# Reading a nanobody interface, side chain by side chain

The starting design is a 125-residue nanobody that sits against a helix and neighbouring loops of tRNA 2-thiouridine synthesizing protein A from Actinomycetes.

Target: MSSDPVVIDGGDRSCVRLLLELRGRIADLAPGTVVHLVAADPAAPIDLPAWCHLTGHDYLGPVDGAAAPTYALRVAADARPTSAESPWRPR

Starting design: QVQLQESGGGLVQAGGSLRLSCTTSGFSLSELILSWFRQAPGEEREFVGAIAGFTDYTYYADSVKGRFTISRDNAKNTFYLQMNSLKTEDTAVYYCAARRLYGPSGLGLEDFAYWGQGTQVTVSS

Computed backbone of the complex, before any changes:
């Protein structure tokens, strides 16, 4: 149980809104934490790895067997922060 | 500034295969989200699939999933649409499109700023 992922349920929200929440939540997460993002937005399988590429977090890919589209990443110790107004703008 | 040029369209029999190419200039593929769209006569342009230009992460419309594959060759600034098990309903003009990696999120027509001129694919029964 010590490695249970942190789940963020994005529901029907756009990837931009989900990434803004993720950005804020990551500040409180230890490096190495696995996060599962539930995201129905069709852009998620493209934009989530793009955001991980921008920030340096480790994109782990789709989660097999999930009831809804779910994608995993691992929090990196030296990730680059992004703007509070836009998840795509580096600081 | 980004320019896109499709090639590889043509006539093919149902059940056959065809590979489209899209060559880009102005930006490295690693800076782009790359997509294919198509438009049948009398229909609206519809999403086919996309690839992030820095990786092999892809997403496909349900109608083509399992039959179409998008790939990239960043050294050639080119990405591809491999179309297998073609059906007559795949007949359309196919367009490649691009948007910046960092910018508006989404896979709709309005999210892509750069477009090719289109290449005709005709699938005969």
């Amino acid at each position: 149980m010590s490695s249970d992922p942190v789940v963020i349920d994005g529901g029907d929200r756009s990837c931009v809104r989900l990434l803004l929440e993720l950005r804020g939540r990551i500040a409180d997460l230890a490096p190495g934490t696995v996060v599962h993002l539930v995201a129905a937005d069709p852009a998620a399988p493209i934009d989530l790895p793009a955001w991980c590429h921008l920030t340096g977090h480790d994109y782990l890919g789709p989660v097999d067997g999930a009831a809804a589209p779910t994608y995993a990443l691992r929090v990196a110790a030296d990730a680059r922060p992004t703007s509070a107004e836009s998840p795509w703008r580096p600081r | 500034q980004v320019q896109l040029q499709e090639s590889g369209g043509g006539l093919v029999q149902a059940g056959g295969s065809l590979r489209l190419s899209c060559t880009t200039s102005g930006f490295s593929l690693s800076e782009l989200i790359l997509s294919w769209f198509r438009q049948a006569p009398g229909e609206e342009r519809e999403f086919v699939g996309a690839i992030a230009g820095f990786t092999d992460y892809t997403y496909y419309a349900d109608s083509v999933k399992g039959r179409f594959t998008i790939s990239r060759d960043n050294a050639k600034n080119t990405f591809y649409l491999q179309m297998n098990s073609l059906k007559t309903e795949d007949t359309a003009v196919y367009y490649c499109a691009a948007r910046r990696l960092y910018g508006p999120s989404g896979l709709g027509l309005e999210d892509f700023a750069y477009w090719g001129q289109g290449t005709q694919v005709t699938v005969s029964s």

Numbering runs sequentially along each chain, with no antibody scheme. The binder's Ile33, Ala50 and Tyr59 gather around target Ile46, while its Phe54 and Tyr57 rest on target Pro49. In CDR3, Arg99 forms a salt bridge with target Asp47, and Tyr102 reaches target Leu54 and Trp88. All structures and binding effects here are computed, not measured.

Each trial modifies the incumbent, the best design so far.

## Along the target's central helix

Trial 1. True or false: Ile33Leu strengthens binding to the target.

Result: False; predicted binding gets much weaker. Ile33 in CDR1 lies against target Ile46, and with leucine no reliable pose emerges. The two side chains are equal in size, so the branching pattern probably matters.

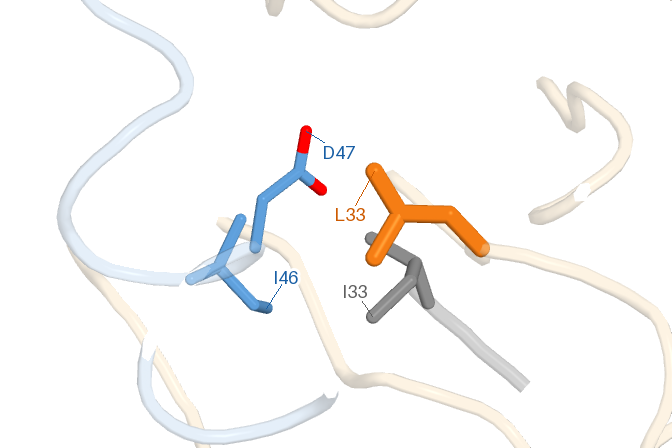
Ile33Leu near target Ile46 and Asp47, with the old side chain gray, the new one orange and target residues blue. Only one of the repeated predictions is pictured each time, with dashes for its possible hydrogen bonds; the text follows the consensus of the predictions, so the two can differ.

Trial 2. Does Leu101Asp improve complementarity at the interface?

Result: No, modelled binding worsens. Leu101 in CDR3 covers target Ala50, whose methyl group would offer a carboxylate little compensation for lost water. That is an inference, since the variant's placement is uncertain.

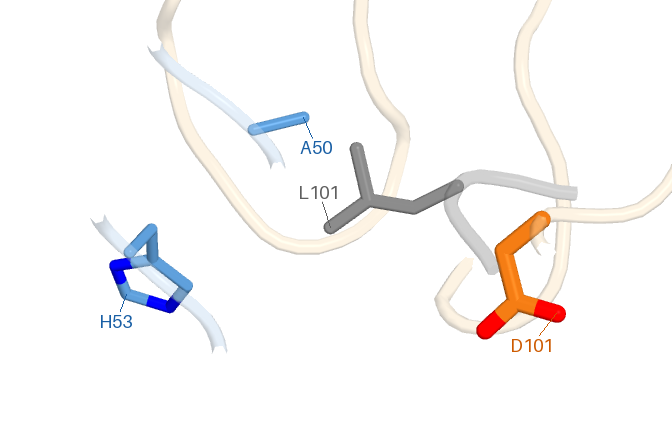
Leu101Asp beside target Ala50 and His53.

Trial 3. With Ser105Pro, does the binder become less sticky toward the target?

Result: No, it is predicted to become much stickier. Ser105 in CDR3 hydrogen-bonds to target Asp47. Proline gives up that bond but nestles among target Cys15, Val16, Leu19, Asp47 and Trp88. Binder Pro104 also settles against Trp88, while binder Gly103 loses its backbone hydrogen bond there. The added nonpolar packing seems to outweigh the lost bonds, and this variant becomes the incumbent.

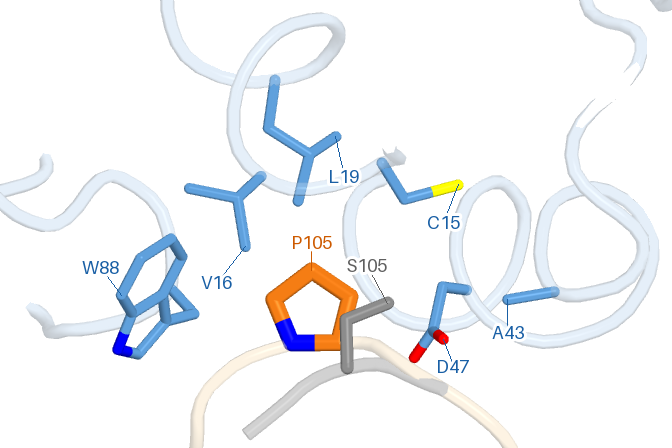
Ser105Pro among target Cys15, Val16, Leu19, Ala43, Asp47 and Trp88.

Trial 4. Say we put Tyr59Ile into the binder. Gain, loss, or no real change?

Result: No real change in predicted binding. At this CDR2 position, isoleucine meets target Pro42, Pro45 and Ile46 as tyrosine does, although binder Ala50 parts from Ile46. A sizeable hydrophobic group apparently suffices. The incumbent keeps tyrosine.

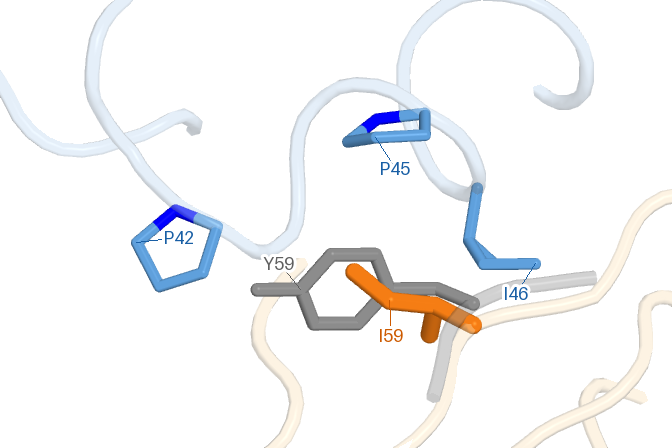
Tyr59Ile with target Pro42, Pro45 and Ile46.

## CDR3 around target Trp88 and Asp47

Trial 5. True or false: Pro104Leu strengthens binding.

Result: False; computed binding gets weaker. Leucine retains proline's contact with target Trp88 and adds target Val16, but binder Pro105 slips away from target Leu19. The rigid ring at 104 may help position its neighbour.

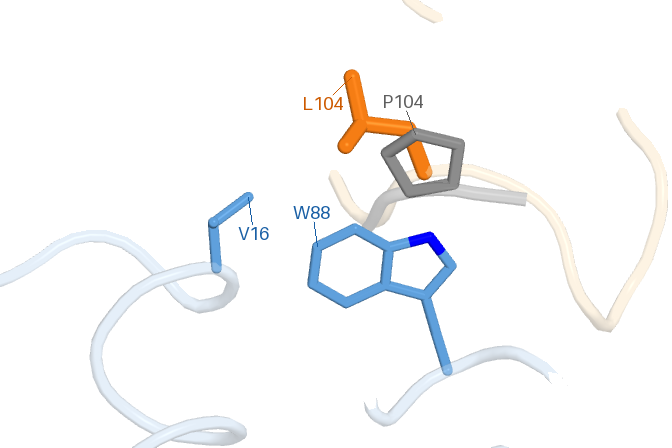
Pro104Leu beside target Val16 and Trp88.

Trial 6. Does Tyr102Asn/Leu107Gly improve the fit to the target?

Result: No, predicted binding worsens sharply. In the incumbent, Tyr102 leans on target Leu54 and Leu107 on target Ala43. Their smaller replacements only graze the surface, and binder Ala50 loses target Ile46. Reduced packing is the likely cause, though neither substitution can be singled out.

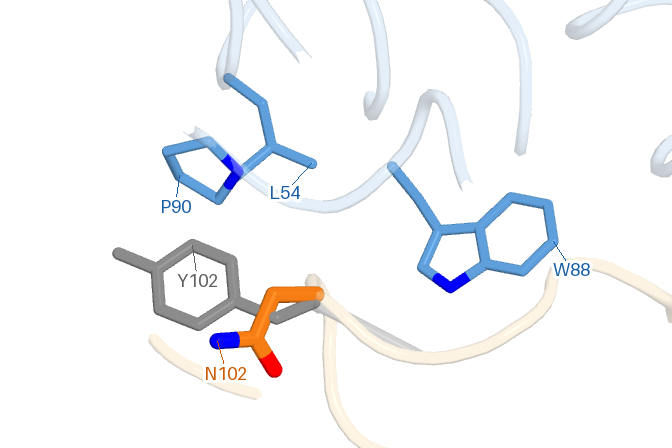
Tyr102Asn with target Leu54, Trp88 and Pro90.

Trial 7. Does Gly106Lys/Leu107Val make the binder less sticky?

Result: Yes, far less sticky in the prediction. The binder's Gly106 backbone hydrogen-bonds to target Asp47, and its Leu107 meets target Ala43. Lysine might crowd the loop, or valine might fall short, but the variant yields no dependable structure to check.

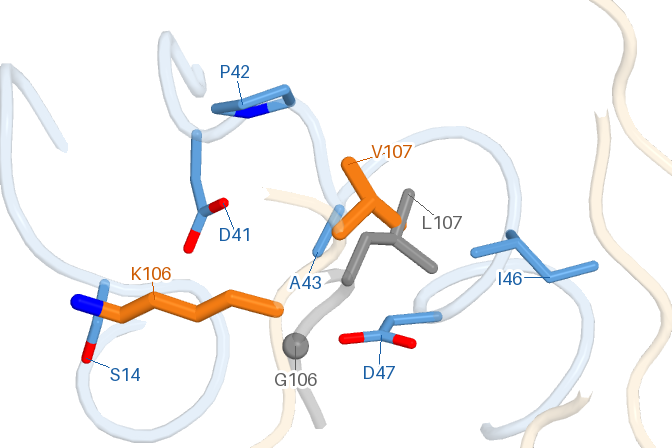
Gly106Lys/Leu107Val near target Ser14, Asp41, Pro42, Ala43, Ile46 and Asp47.

Trial 8. Say we introduce Gly103Ile. Gain, loss, or no real change?

Result: A predicted loss. Both residues merely brush target Trp88. Binder Tyr102 picks up target Pro90, while binder Leu101 leaves target Ala50. Direct contacts explain little here; perhaps the loop needs glycine's backbone freedom.

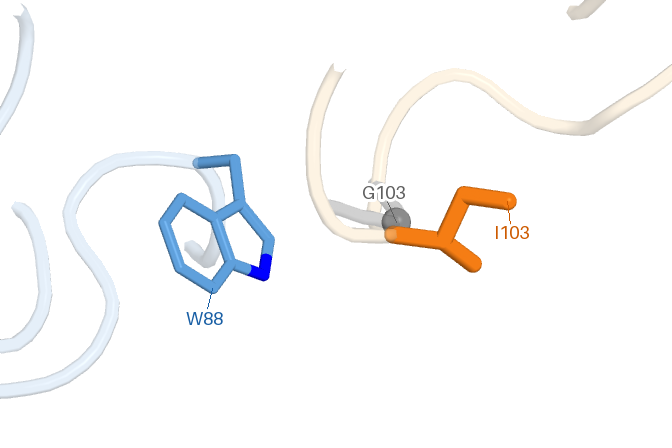
Gly103Ile next to target Trp88.

Trial 9. True or false: Pro105Asp strengthens binding.

Result: False; modelled binding is much weaker. Aspartate holds none of proline's contacts, and the binder shifts. Its Leu101 trades target Ala50 for Trp88 and its Tyr102 reaches target Arg89, while CDR2 lets go of target Pro42 and Tyr59. A negative charge seems ill suited to a mostly nonpolar site bordered by target Asp47.

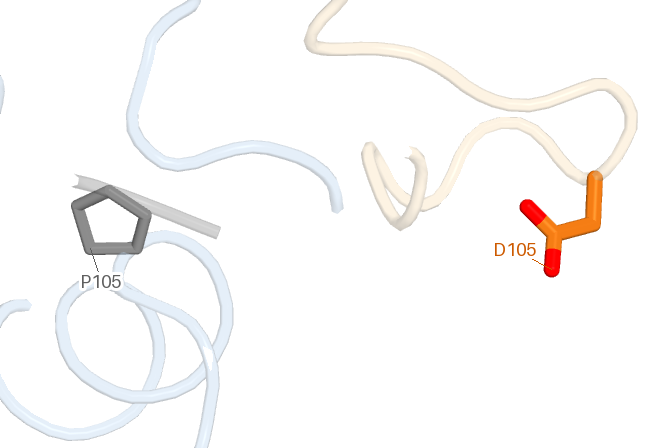
Pro105Asp, with the old binder laid onto the new pose.

Trial 10. Does Thr58Ile/Pro105Arg improve complementarity?

Result: No, computed binding worsens greatly. Binder Thr58 only skims target Ile46, whereas Pro105 is closely surrounded by the target. Arginine may be too long and polar for that spot, but the variant cannot be placed reliably and the two effects are not separated.

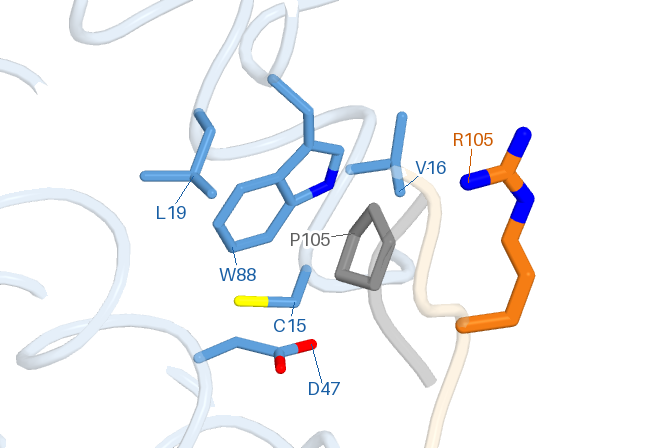
Pro105Arg with target Cys15, Val16, Leu19, Asp47 and Trp88.

## The target surface from Pro42 to Leu54

Trial 11. With Thr55Ala/Leu101Tyr, does the binder become less sticky?

Result: No, it is expected to be much stickier. Where leucine reaches only target Ala50, tyrosine spans Ala50, His53 and Leu54 along the helix. Binder position 55 makes no lasting contact before or after. The broad ring is thus the likelier contributor, although neither substitution is tested alone. Both carry forward into the new incumbent.

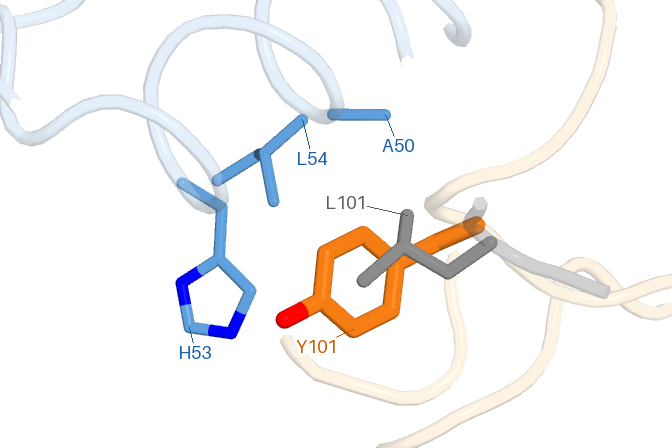
Leu101Tyr beside target Ala50, His53 and Leu54.

Trial 12. Say we build in Tyr101Phe/Pro105Ser. Gain, loss, or no real change?

Result: A loss in modelled binding. Phenylalanine keeps tyrosine's partners, but serine gives up target Cys15, Val16 and Leu19. Target Trp88 exchanges its contact with binder Pro104 for packing with Tyr102 and a backbone hydrogen bond with Gly103. Read alongside trial 3, this points toward the missing proline.

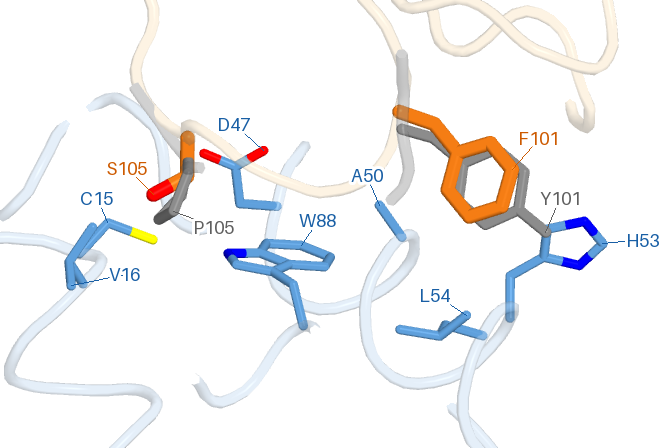
Tyr101Phe/Pro105Ser with target Cys15, Val16, Asp47, Ala50, His53, Leu54 and Trp88.

Trial 13. True or false: Phe54Gln/Tyr59Val strengthens binding.

Result: False; predicted binding drops steeply. Binder Phe54 covers target Pro49, Ala50 and His53, but glutamine retains only His53. Valine holds target Ile46 while losing Pro42 and Pro45, and binder Ala50 also comes away from Ile46. Together, the substitutions appear to strip away too much of CDR2's nonpolar contact.

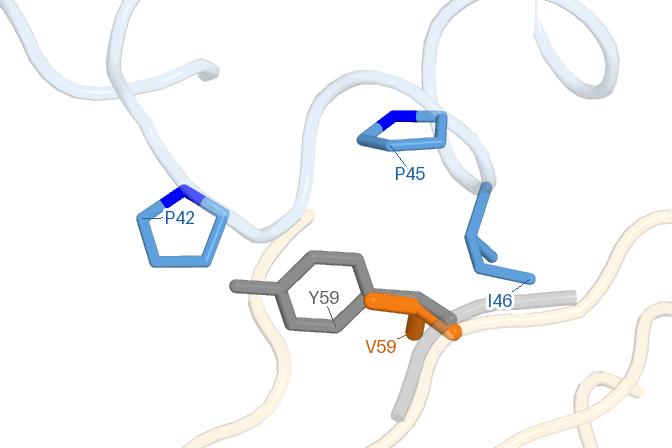
Tyr59Val near target Pro42, Pro45 and Ile46.

Trial 14. Does Tyr102Glu improve complementarity?

Result: No, computed binding is essentially unchanged. Glutamate still lies against target Leu54 and adds a salt bridge to target Arg80, while binder Tyr101 loses target Ala50. Gains and losses may cancel, and the incumbent keeps Tyr102.

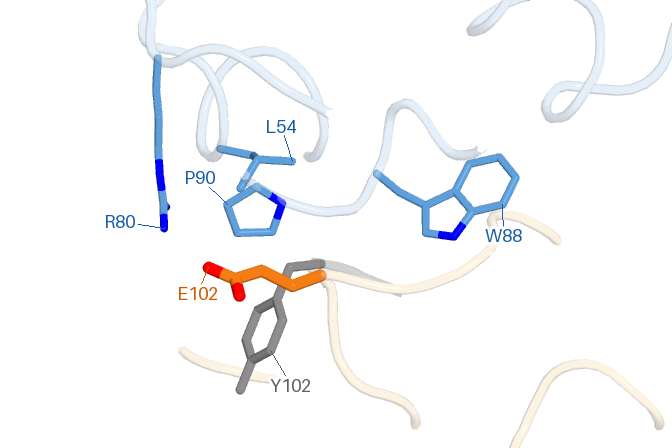
Tyr102Glu with target Leu54, Arg80, Trp88 and Pro90.

Trial 15. Does Phe54Asn/Tyr59Asp leave the binder less sticky?

Result: Yes, much less sticky in the model. Asparagine keeps none of phenylalanine's contacts, and aspartate stays on target Pro42 and Pro45 but loses Ile46. Binder Tyr101 also lifts off target His53 and Leu54. Short polar side chains probably cover this largely hydrophobic stretch poorly.

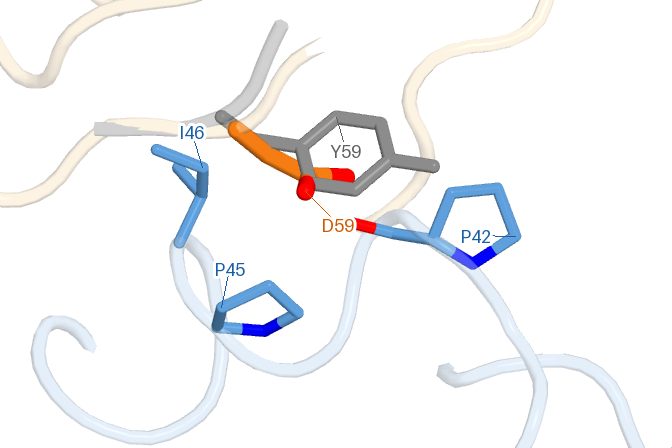
Tyr59Asp beside target Pro42, Pro45 and Ile46.

Trial 16. Say we make Phe54Lys/Gly103Asp. Gain, loss, or no real change?

Result: A large predicted loss. Lysine retains only target His53, and aspartate, like glycine, scarcely meets target Trp88. Binder Tyr102 gains a backbone hydrogen bond to Trp88 and contact with target Arg89 and Pro90, but binder Tyr101 and Pro105 lose target Leu54 and Leu19, respectively. Both the missing ring and a disturbed CDR3 could contribute.

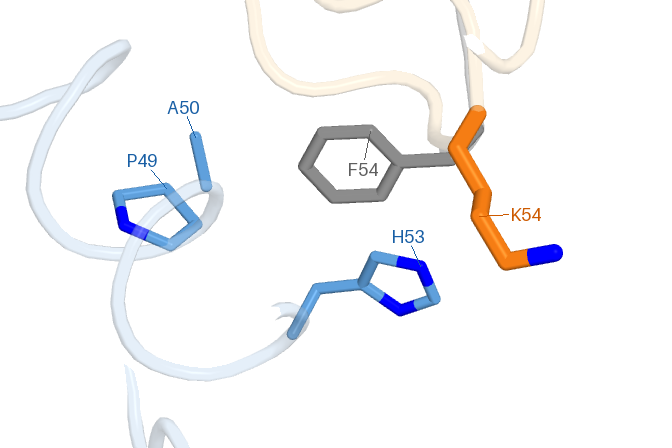
Phe54Lys with target Pro49, Ala50 and His53.

Trial 17. True or false: Ala50Met in the binder strengthens binding.

Result: False; predicted binding weakens. Methionine touches target Ile46 as alanine does, and binder Leu107 gains target Pro42. However, binder Tyr101 loses target Ala50 and binder Pro105 loses target Leu19, suggesting that the extra bulk nudges CDR3 out of place.

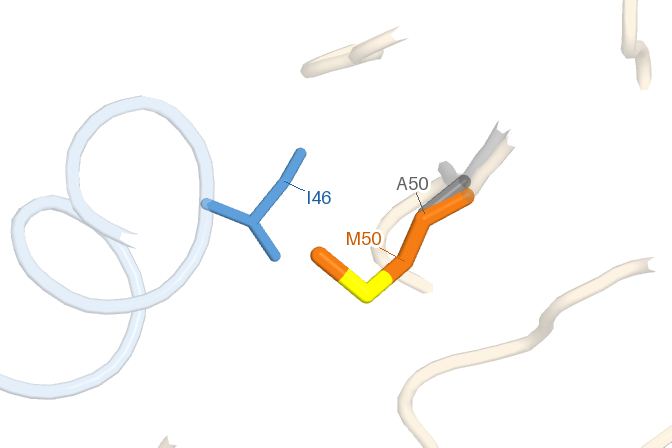
Binder Ala50Met next to target Ile46.

## The whole interface

The best design overall is the incumbent from trial 11. It carries Thr55Ala/Leu101Tyr/Ser105Pro, has a confidently modelled interface, and is predicted to bind far better than the start.

Final design: QVQLQESGGGLVQAGGSLRLSCTTSGFSLSELILSWFRQAPGEEREFVGAIAGFADYTYYADSVKGRFTISRDNAKNTFYLQMNSLKTEDTAVYYCAARRYYGPPGLGLEDFAYWGQGTQVTVSS

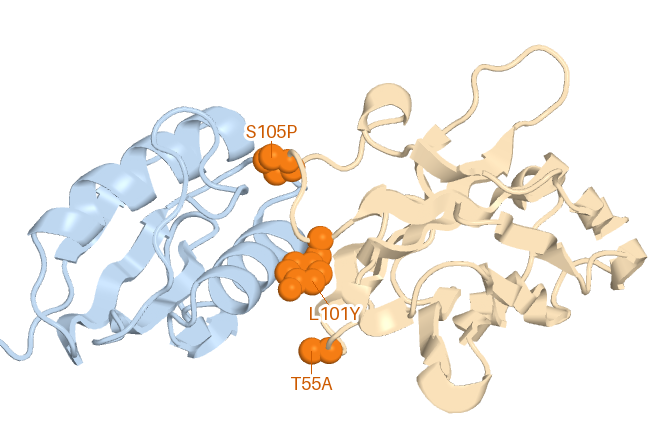
The final complex, with the target pale blue, the binder pale orange and side chains that differ from the start as orange spheres.

Against this target, the predictions favor close nonpolar packing around a polar anchor, target Asp47, held by binder Arg99 and the Gly106 backbone. The clearest preference is for proline at binder position 105, against target Cys15, Val16, Leu19 and Trp88. An aromatic ring at binder 101 appears to suit target Ala50, His53 and Leu54. Phe54 and Leu107 also look worth keeping in the binder, though the evidence for these last three choices comes from paired substitutions.

Around target Ile46, the predictions favor a binder with isoleucine at 33, a small residue at 50 and a substantial hydrophobe at 59, either tyrosine or isoleucine. Binder position 102 accepts tyrosine or glutamate, both of which reach target Leu54.

They argue against charge at binder 105, aspartate at 101, polar replacements for Phe54, and bulkier residues in place of Ala50, Gly103 or Pro104, where a new contact comes at the cost of existing packing.